Client: The target is RNA polymerase sigma-70 region 4 domain-containing protein, from Erysipelotrichales.

Target sequence: MATLAERKEYLENELRSYRYIVDQCYRWEQVIVNAEIAIYGVSSPHAKDVIYENAGDPYECKYNSLYEDIKKAKVQLLIWQPRRQWIEERLGTLNQEEYQAIKYYYVLKQSQDWIADVLQIGRRTVQRRIDKAIEKMLNF

Starting binder: QSSILSSVNPYEALAAMGGDPPEFADYLREVLREIGLSEDEVEESAEEILAEAARHQEIMGDDDDDDDF

Predicted complex (target, then binder):
Amino acid sequence: MATLAERKEYLENELRSYRYIVDQCYRWEQVIVNAEIAIYGVSSPHAKDVIYENAGDPYECKYNSLYEDIKKAKVQLLIWQPRRQWIEERLGTLNQEEYQAIKYYYVLKQSQDWIADVLQIGRRTVQRRIDKAIEKMLNF
Amino acid sequence: QSSILSSVNPYEALAAMGGDPPEFADYLREVLREIGLSEDEVEESAEEILAEAARHQEIMGDDDDDDDF
Repeated sequence: MATLAERKEYLENELRSYRYIVDQCYRWEQVIVNAEIAIYGVSSPHAKDVIYENAGDPYECKYNSLYEDIKKAKVQLLIWQPRRQWIEERLGTLNQEEYQAIKYYYVLKQSQDWIADVLQIGRRTVQRRIDKAIEKMLNF
Repeated sequence: QSSILSSVNPYEALAAMGGDPPEFADYLREVLREIGLSEDEVEESAEEILAEAARHQEIMGDDDDDDDF
């Protein structure tokens, strides 16, 4: 097990990367959705009035790159989804005030002075909420 | 209902298997085959995913990596 300082740094880096991690999940999910629409939801040009027998099935050639896109995206999601889920499980340990402070400070990268102004609380209260939130997430 | 395989979490799966890489590796390879990867692709992707999960476990797991002292 890494030291407390190393585990804290790891957690903080994951929090700072959270928007990017969620965006990667969304990107690869959209690749799958769009490819599946192209395969199944856009009517095949394979209309019932069209050629019954071909030397090669042009629909298989047409869809090969789309199937490869789906495979690639699923593998990517196996990389990105665990990172996202790990962060979100820890965020779930926080009460609303702690979560909001963490989101503003790490995800939206706002200063603690800005957070204090927006939330109408003292700067020391902002720091205390962040410190408590980090402690709770590390001990999850 | 969502597919159990589509929501697999390698970090949680490795932790639940007591950090046993061969058991988790077999599980991960089966997931990759179900996705449709060839055996060469399965091995390459599994190696990459296993390395990342092991690094995560080393830092955030309950394992004592400092026992070299």

Consultant: Every structure and outcome discussed here is computed, not measured.

Client: The first round edits the binder with P10L and E12K. What happens?

Consultant: The calculation favors the pair, which becomes the template for further edits. In helix 2, E12 sits near the target's like-charged E89, whereas K12 forms a salt bridge with it. Position 10 trades contact with target P82 for L78. Turning repulsion into attraction plausibly helps, but neither edit is tested alone.

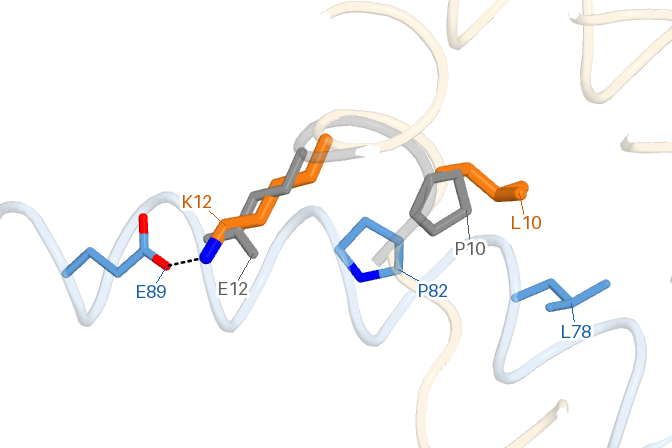
P10L and E12K beside target L78, P82 and E89, with old side chains gray, new ones orange and target residues blue. These views use one predicted model apiece and draw its polar contacts as dashes; some don't hold up in repeat predictions, and the text doesn't count them.

Client: What about I4L, in helix 1?

Consultant: The calculation is indifferent, so the template stays. Neither isoleucine nor leucine makes lasting contact with the target here.

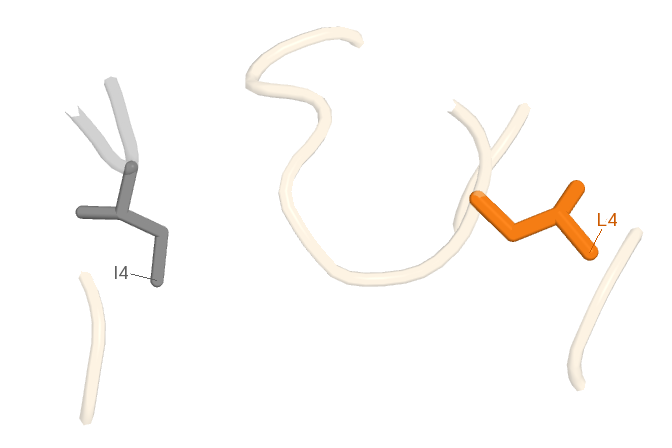
I4L, with the old binder overlaid on the new pose and no target residue near enough to draw.

Client: And N9H?

Consultant: It is disfavored and dropped. N9, in a loop, rests against target P82 and hydrogen-bonds to Q85, while histidine keeps neither contact. The binder shifts, and its K12 salt bridge is lost too. The compact amide may help position this loop.

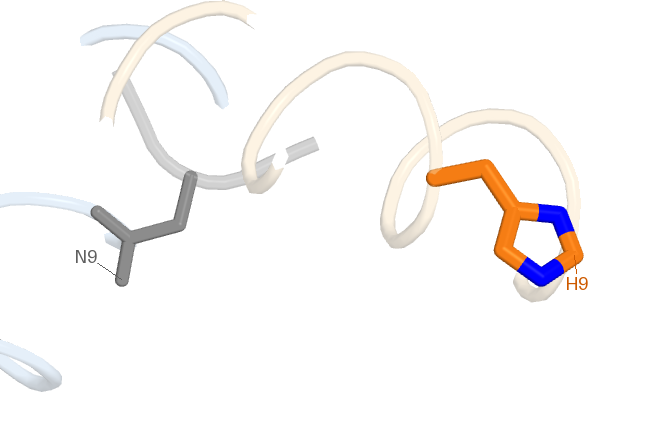
N9H, with the old binder superimposed on the new pose and no target residue in range.

Client: How does the round with G36Q, S45E, H56L and I59Y go?

Consultant: The calculation strongly disfavors it. In the template, G36 and S45 only graze the target. Farther along helix 4, H56 hydrogen-bonds to target Y10 and lies against Y10 and W86, while I59 meets target R7 and Y10. The variant cannot be placed reliably, so its contacts are unknown. Disruption at that aromatic patch is a reasonable guess, though no single edit can be blamed.

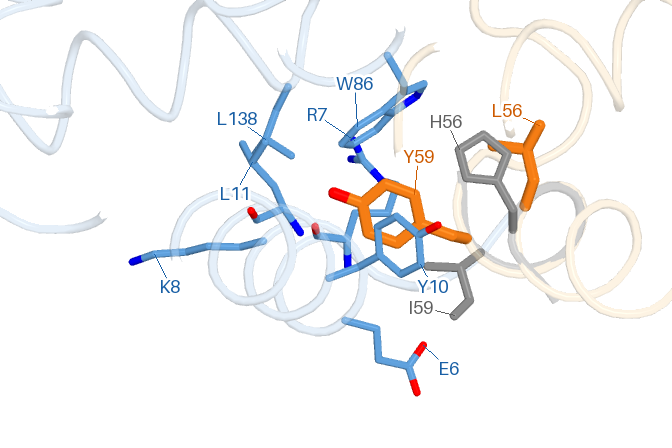
I59Y and H56L, overlaid on the earlier pose, near target R7, Y10 and W86.

Client: What do I59D and M60I do?

Consultant: They are heavily disfavored, and the template stands. Both original helix 4 residues contact target R7 and Y10, and M60 also reaches W86. No dependable placement emerges for the variant. Aspartate may put a charge where a nonpolar surface is needed, and branched isoleucine may lack methionine's flexible reach.

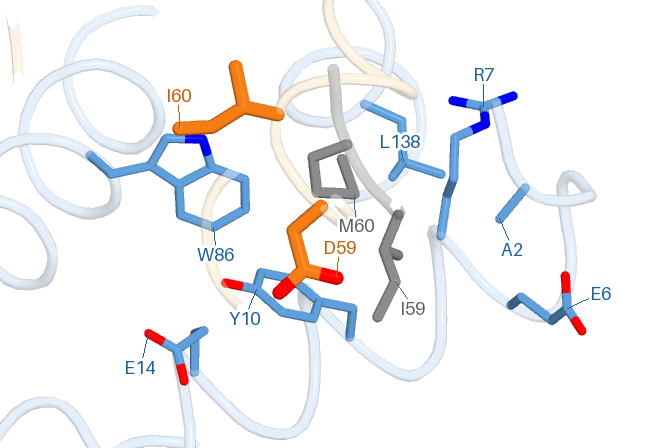
I59D and M60I, overlaid on the earlier pose, near target A2, R7, Y10 and W86.

Client: How about D65S, in helix 5?

Consultant: It is neither favored nor disfavored, and is not kept. This part of the binder's acidic tail has no persistent target contact with either residue.

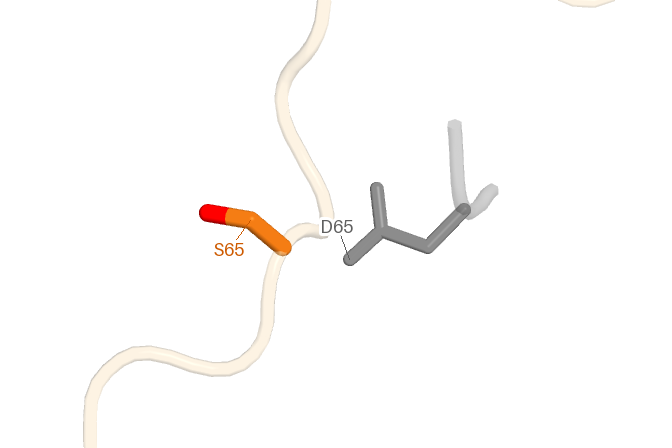
D65S, with the old binder overlaid on the new pose and no target residue nearby.

Client: And D67S?

Consultant: The result is level again, leaving the template unchanged. Neither side chain engages the target. Elsewhere, binder H56 gains a hydrogen bond to target W86, without evident benefit.

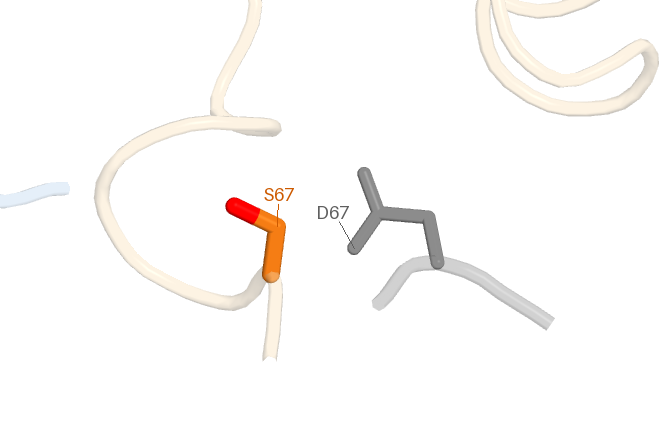
D67S, with the old binder aligned to the new pose and no target residue in range.

Client: What does Q1S do?

Consultant: It makes no real difference to the calculation, so Q1 stays. Glutamine at the binder's tip has no stable partner, and serine merely brushes target K74.

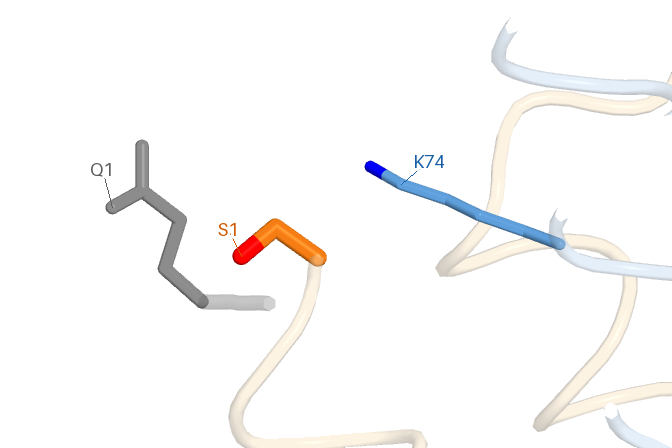
Q1S near target K74, with the old binder overlaid on the new pose.

Client: How does E41Q fare, in helix 4?

Consultant: It comes out about even and is not adopted. E41 lies near the target's acidic E68 but also forms a salt bridge with K71. Glutamine gives up both charge interactions and hydrogen-bonds to E68, so gain and loss may cancel.

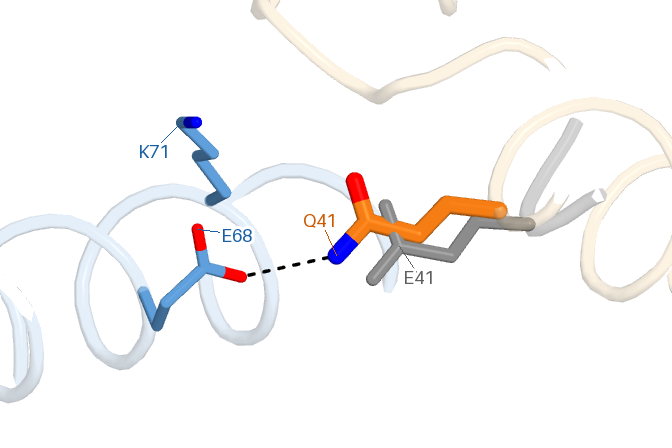
E41Q beside target E68 and K71.

Client: What about Y11E with I35D?

Consultant: That round is disfavored by a wide margin. Y11, in helix 2, nestles against target P82, R83 and W86. I35, in helix 3, lies against target K71, K74, V75 and L78. The variant has no trustworthy pose. Acids might seem suited to those basic neighbors, but lysine and arginine also have long hydrocarbon stems, and nonpolar packing probably matters more at one or both sites.

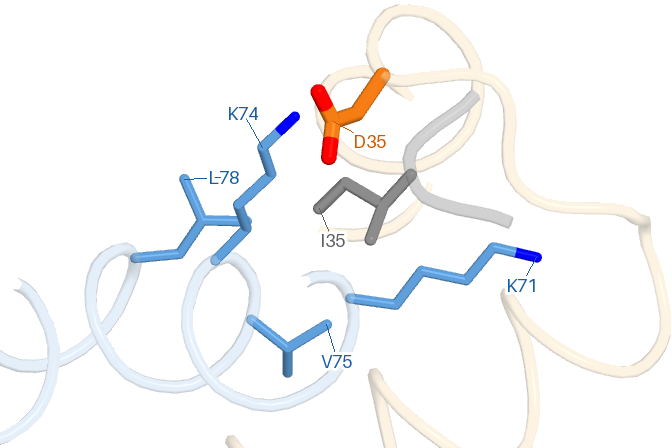
I35D with target K71, K74, V75 and L78.

Client: And L10P, Y11W, D67S and D68L together?

Consultant: This set is favored by the calculation and becomes the template. The restored P10 touches both target L78 and P82, where leucine meets only L78. W11 keeps tyrosine's partners, target P82, R83 and W86, and its larger ring may cover them better. The two tail positions remain free of steady contacts. Binder E48 and I49 gain contacts with target I79 and L78, respectively, while I35 loses some packing. The helix 2 edits are the likelier cause, but the credit cannot be divided.

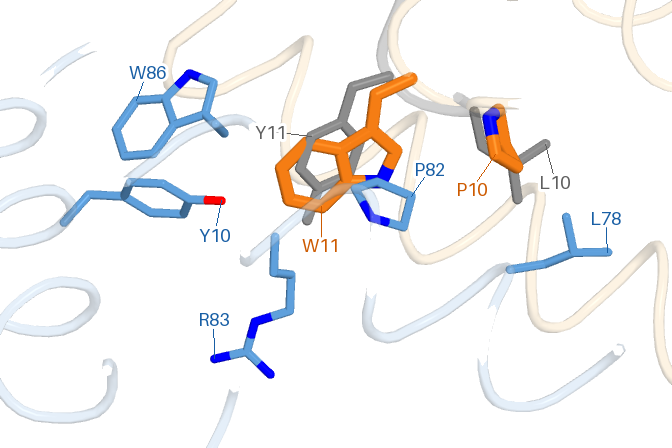
Y11W and L10P among target Y10, L78, P82, R83 and W86.

Client: What comes of P10A and I49V?

Consultant: The calculation sharply disfavors them. Binder P10 and I49 press on target L78 from helices 2 and 4, and their smaller replacements hardly reach it. The pose moves, and binder L5, V8 and N9 lose contacts too. This suggests that the space around L78 needs to stay filled.

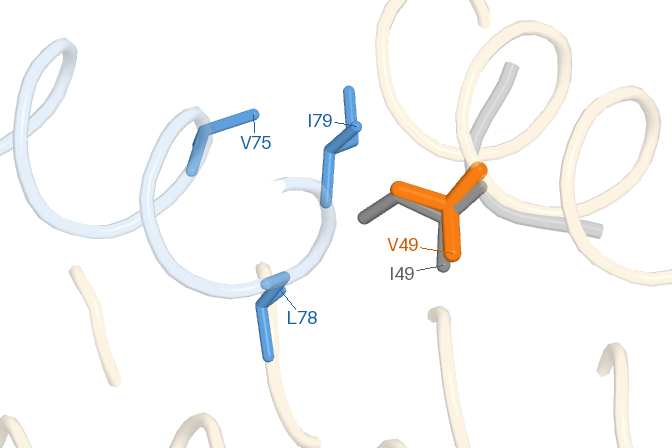
I49V beside target V75, L78 and I79.

Client: How about P21L, in helix 3?

Consultant: It is favored, and L21 joins the template. Neither proline nor leucine has a lasting target contact, so the contacts do not explain the gain.

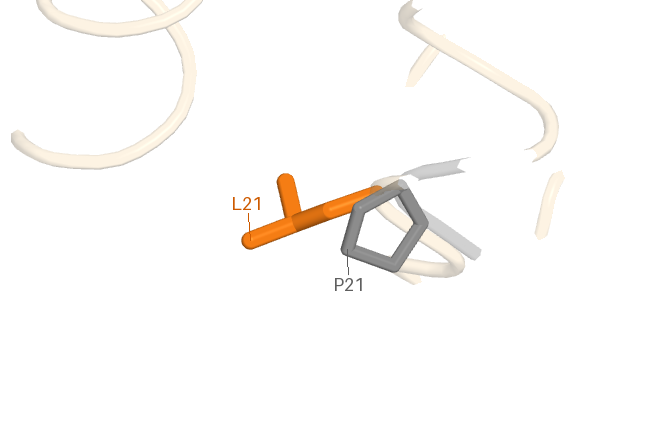
P21L, with no target residue close enough to draw.

Client: And L5S, in helix 1?

Consultant: The calculation has no preference, and L5 stays. Leucine leans on target K74 and L78, while serine lets go of both, so that packing appears dispensable.

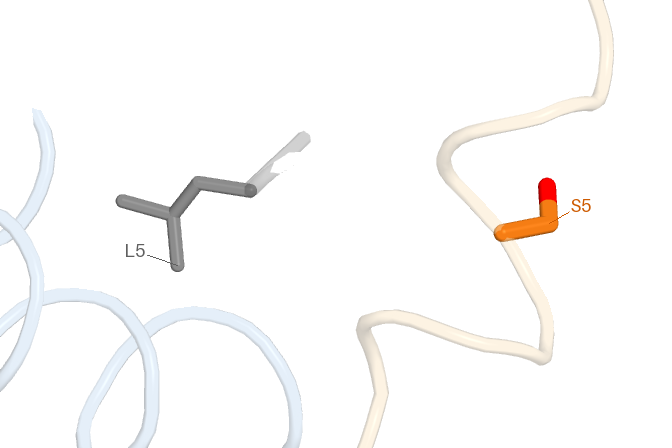
L5S, with the old binder overlaid on the new pose and no target residue nearby.

Client: What about L5R?

Consultant: It is another tie, with no change of template. Arginine also gives up leucine's contacts and finds no steady partner, again suggesting that position 5 contributes little.

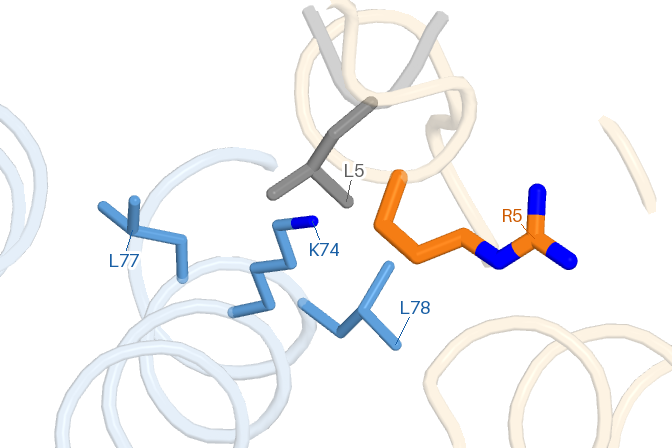
L5R near target K74, L77 and L78.

Client: How does a round of L5A, N9Y, K12E and I59L turn out?

Consultant: It is strongly disfavored. E12 hydrogen-bonds to target Q85 but faces E89 with a like charge instead of a salt bridge. Y9 lies against target Q81 and Q85, without asparagine's hydrogen bond or P82 contact. L59 still touches target Y10 but loses a backbone hydrogen bond to A2. Binder A5 is disengaged, and W11 comes away from target R83 and W86. Earlier rounds make positions 9 and 12 plausible culprits, though this one isolates neither.

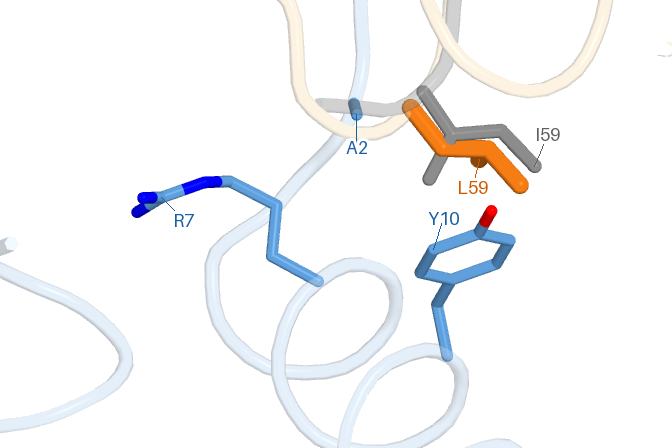
I59L beside target A2, R7 and Y10.

Client: What do I35Y and D62F do?

Consultant: They leave the calculation about where it is and are not carried forward. Y35 keeps isoleucine's contact with target K74 and exchanges K71 for L78, so a ring seems tolerated there. Loop position 62 has no stable target contact before or after.

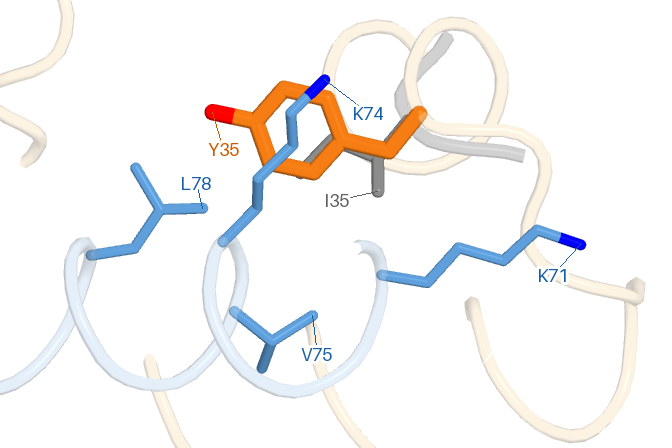
I35Y with target K71, K74, V75 and L78.

Client: And L5Y with H56F?

Consultant: The pair is heavily disfavored by the calculation. Y5 loses leucine's packing. F56 still lies against target Y10 and W86, but cannot make histidine's hydrogen bonds to them. Since position 5 tolerates serine and arginine, those missing bonds are the likelier cause, though an effect of tyrosine is not excluded.

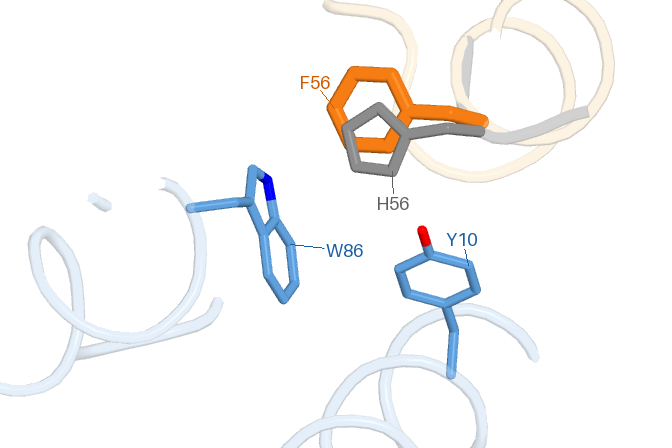
H56F beside target Y10 and W86.

Client: Which design comes out best overall?

Consultant: The template established by P21L, which the calculation favors far above the start and models with a confident interface. It carries Y11W, E12K, P21L, D67S and D68L, with proline back at position 10.

Final binder: QSSILSSVNPWKALAAMGGDLPEFADYLREVLREIGLSEDEVEESAEEILAEAARHQEIMGDDDDDSLF

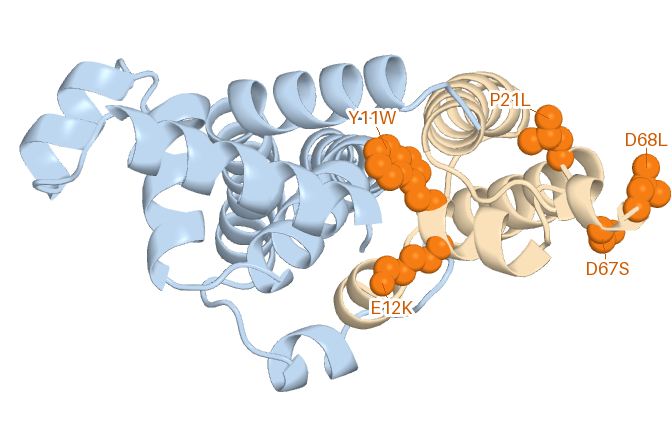
The final complex, with the target pale blue, the binder pale orange and side chains that differ from the start as orange spheres.

Client: So what does this target want from a binder?

Consultant: The predictions favor nonpolar coverage along the target's helical surface from K71 to W86, supported by well-placed polar groups. Around binder helix 2, that means asparagine at 9 to hydrogen-bond with target Q85, an aromatic ring at 11 against target P82, R83 and W86, and a positive charge at 12 opposite target E89. Binder P10 and I49 flank target L78, and position 35 accepts isoleucine or tyrosine beside target K74.

At the target's Y10 and W86 patch, the favored designs have histidine at binder position 56, offering both a ring and hydrogen bonds, with hydrophobic I59 and M60 alongside.

The predictions argue against acids at binder positions 11, 12, 35 and 59, shrinking 10 and 49 together, rings at 9, and purely nonpolar residues at 56. Most of these lessons come from combined edits, so each position's share remains an inference. Positions 1, 4, 5, 41, 65 and 67 tolerate the single edits tried, while leucine is favored over proline at 21 for reasons the interface does not reveal.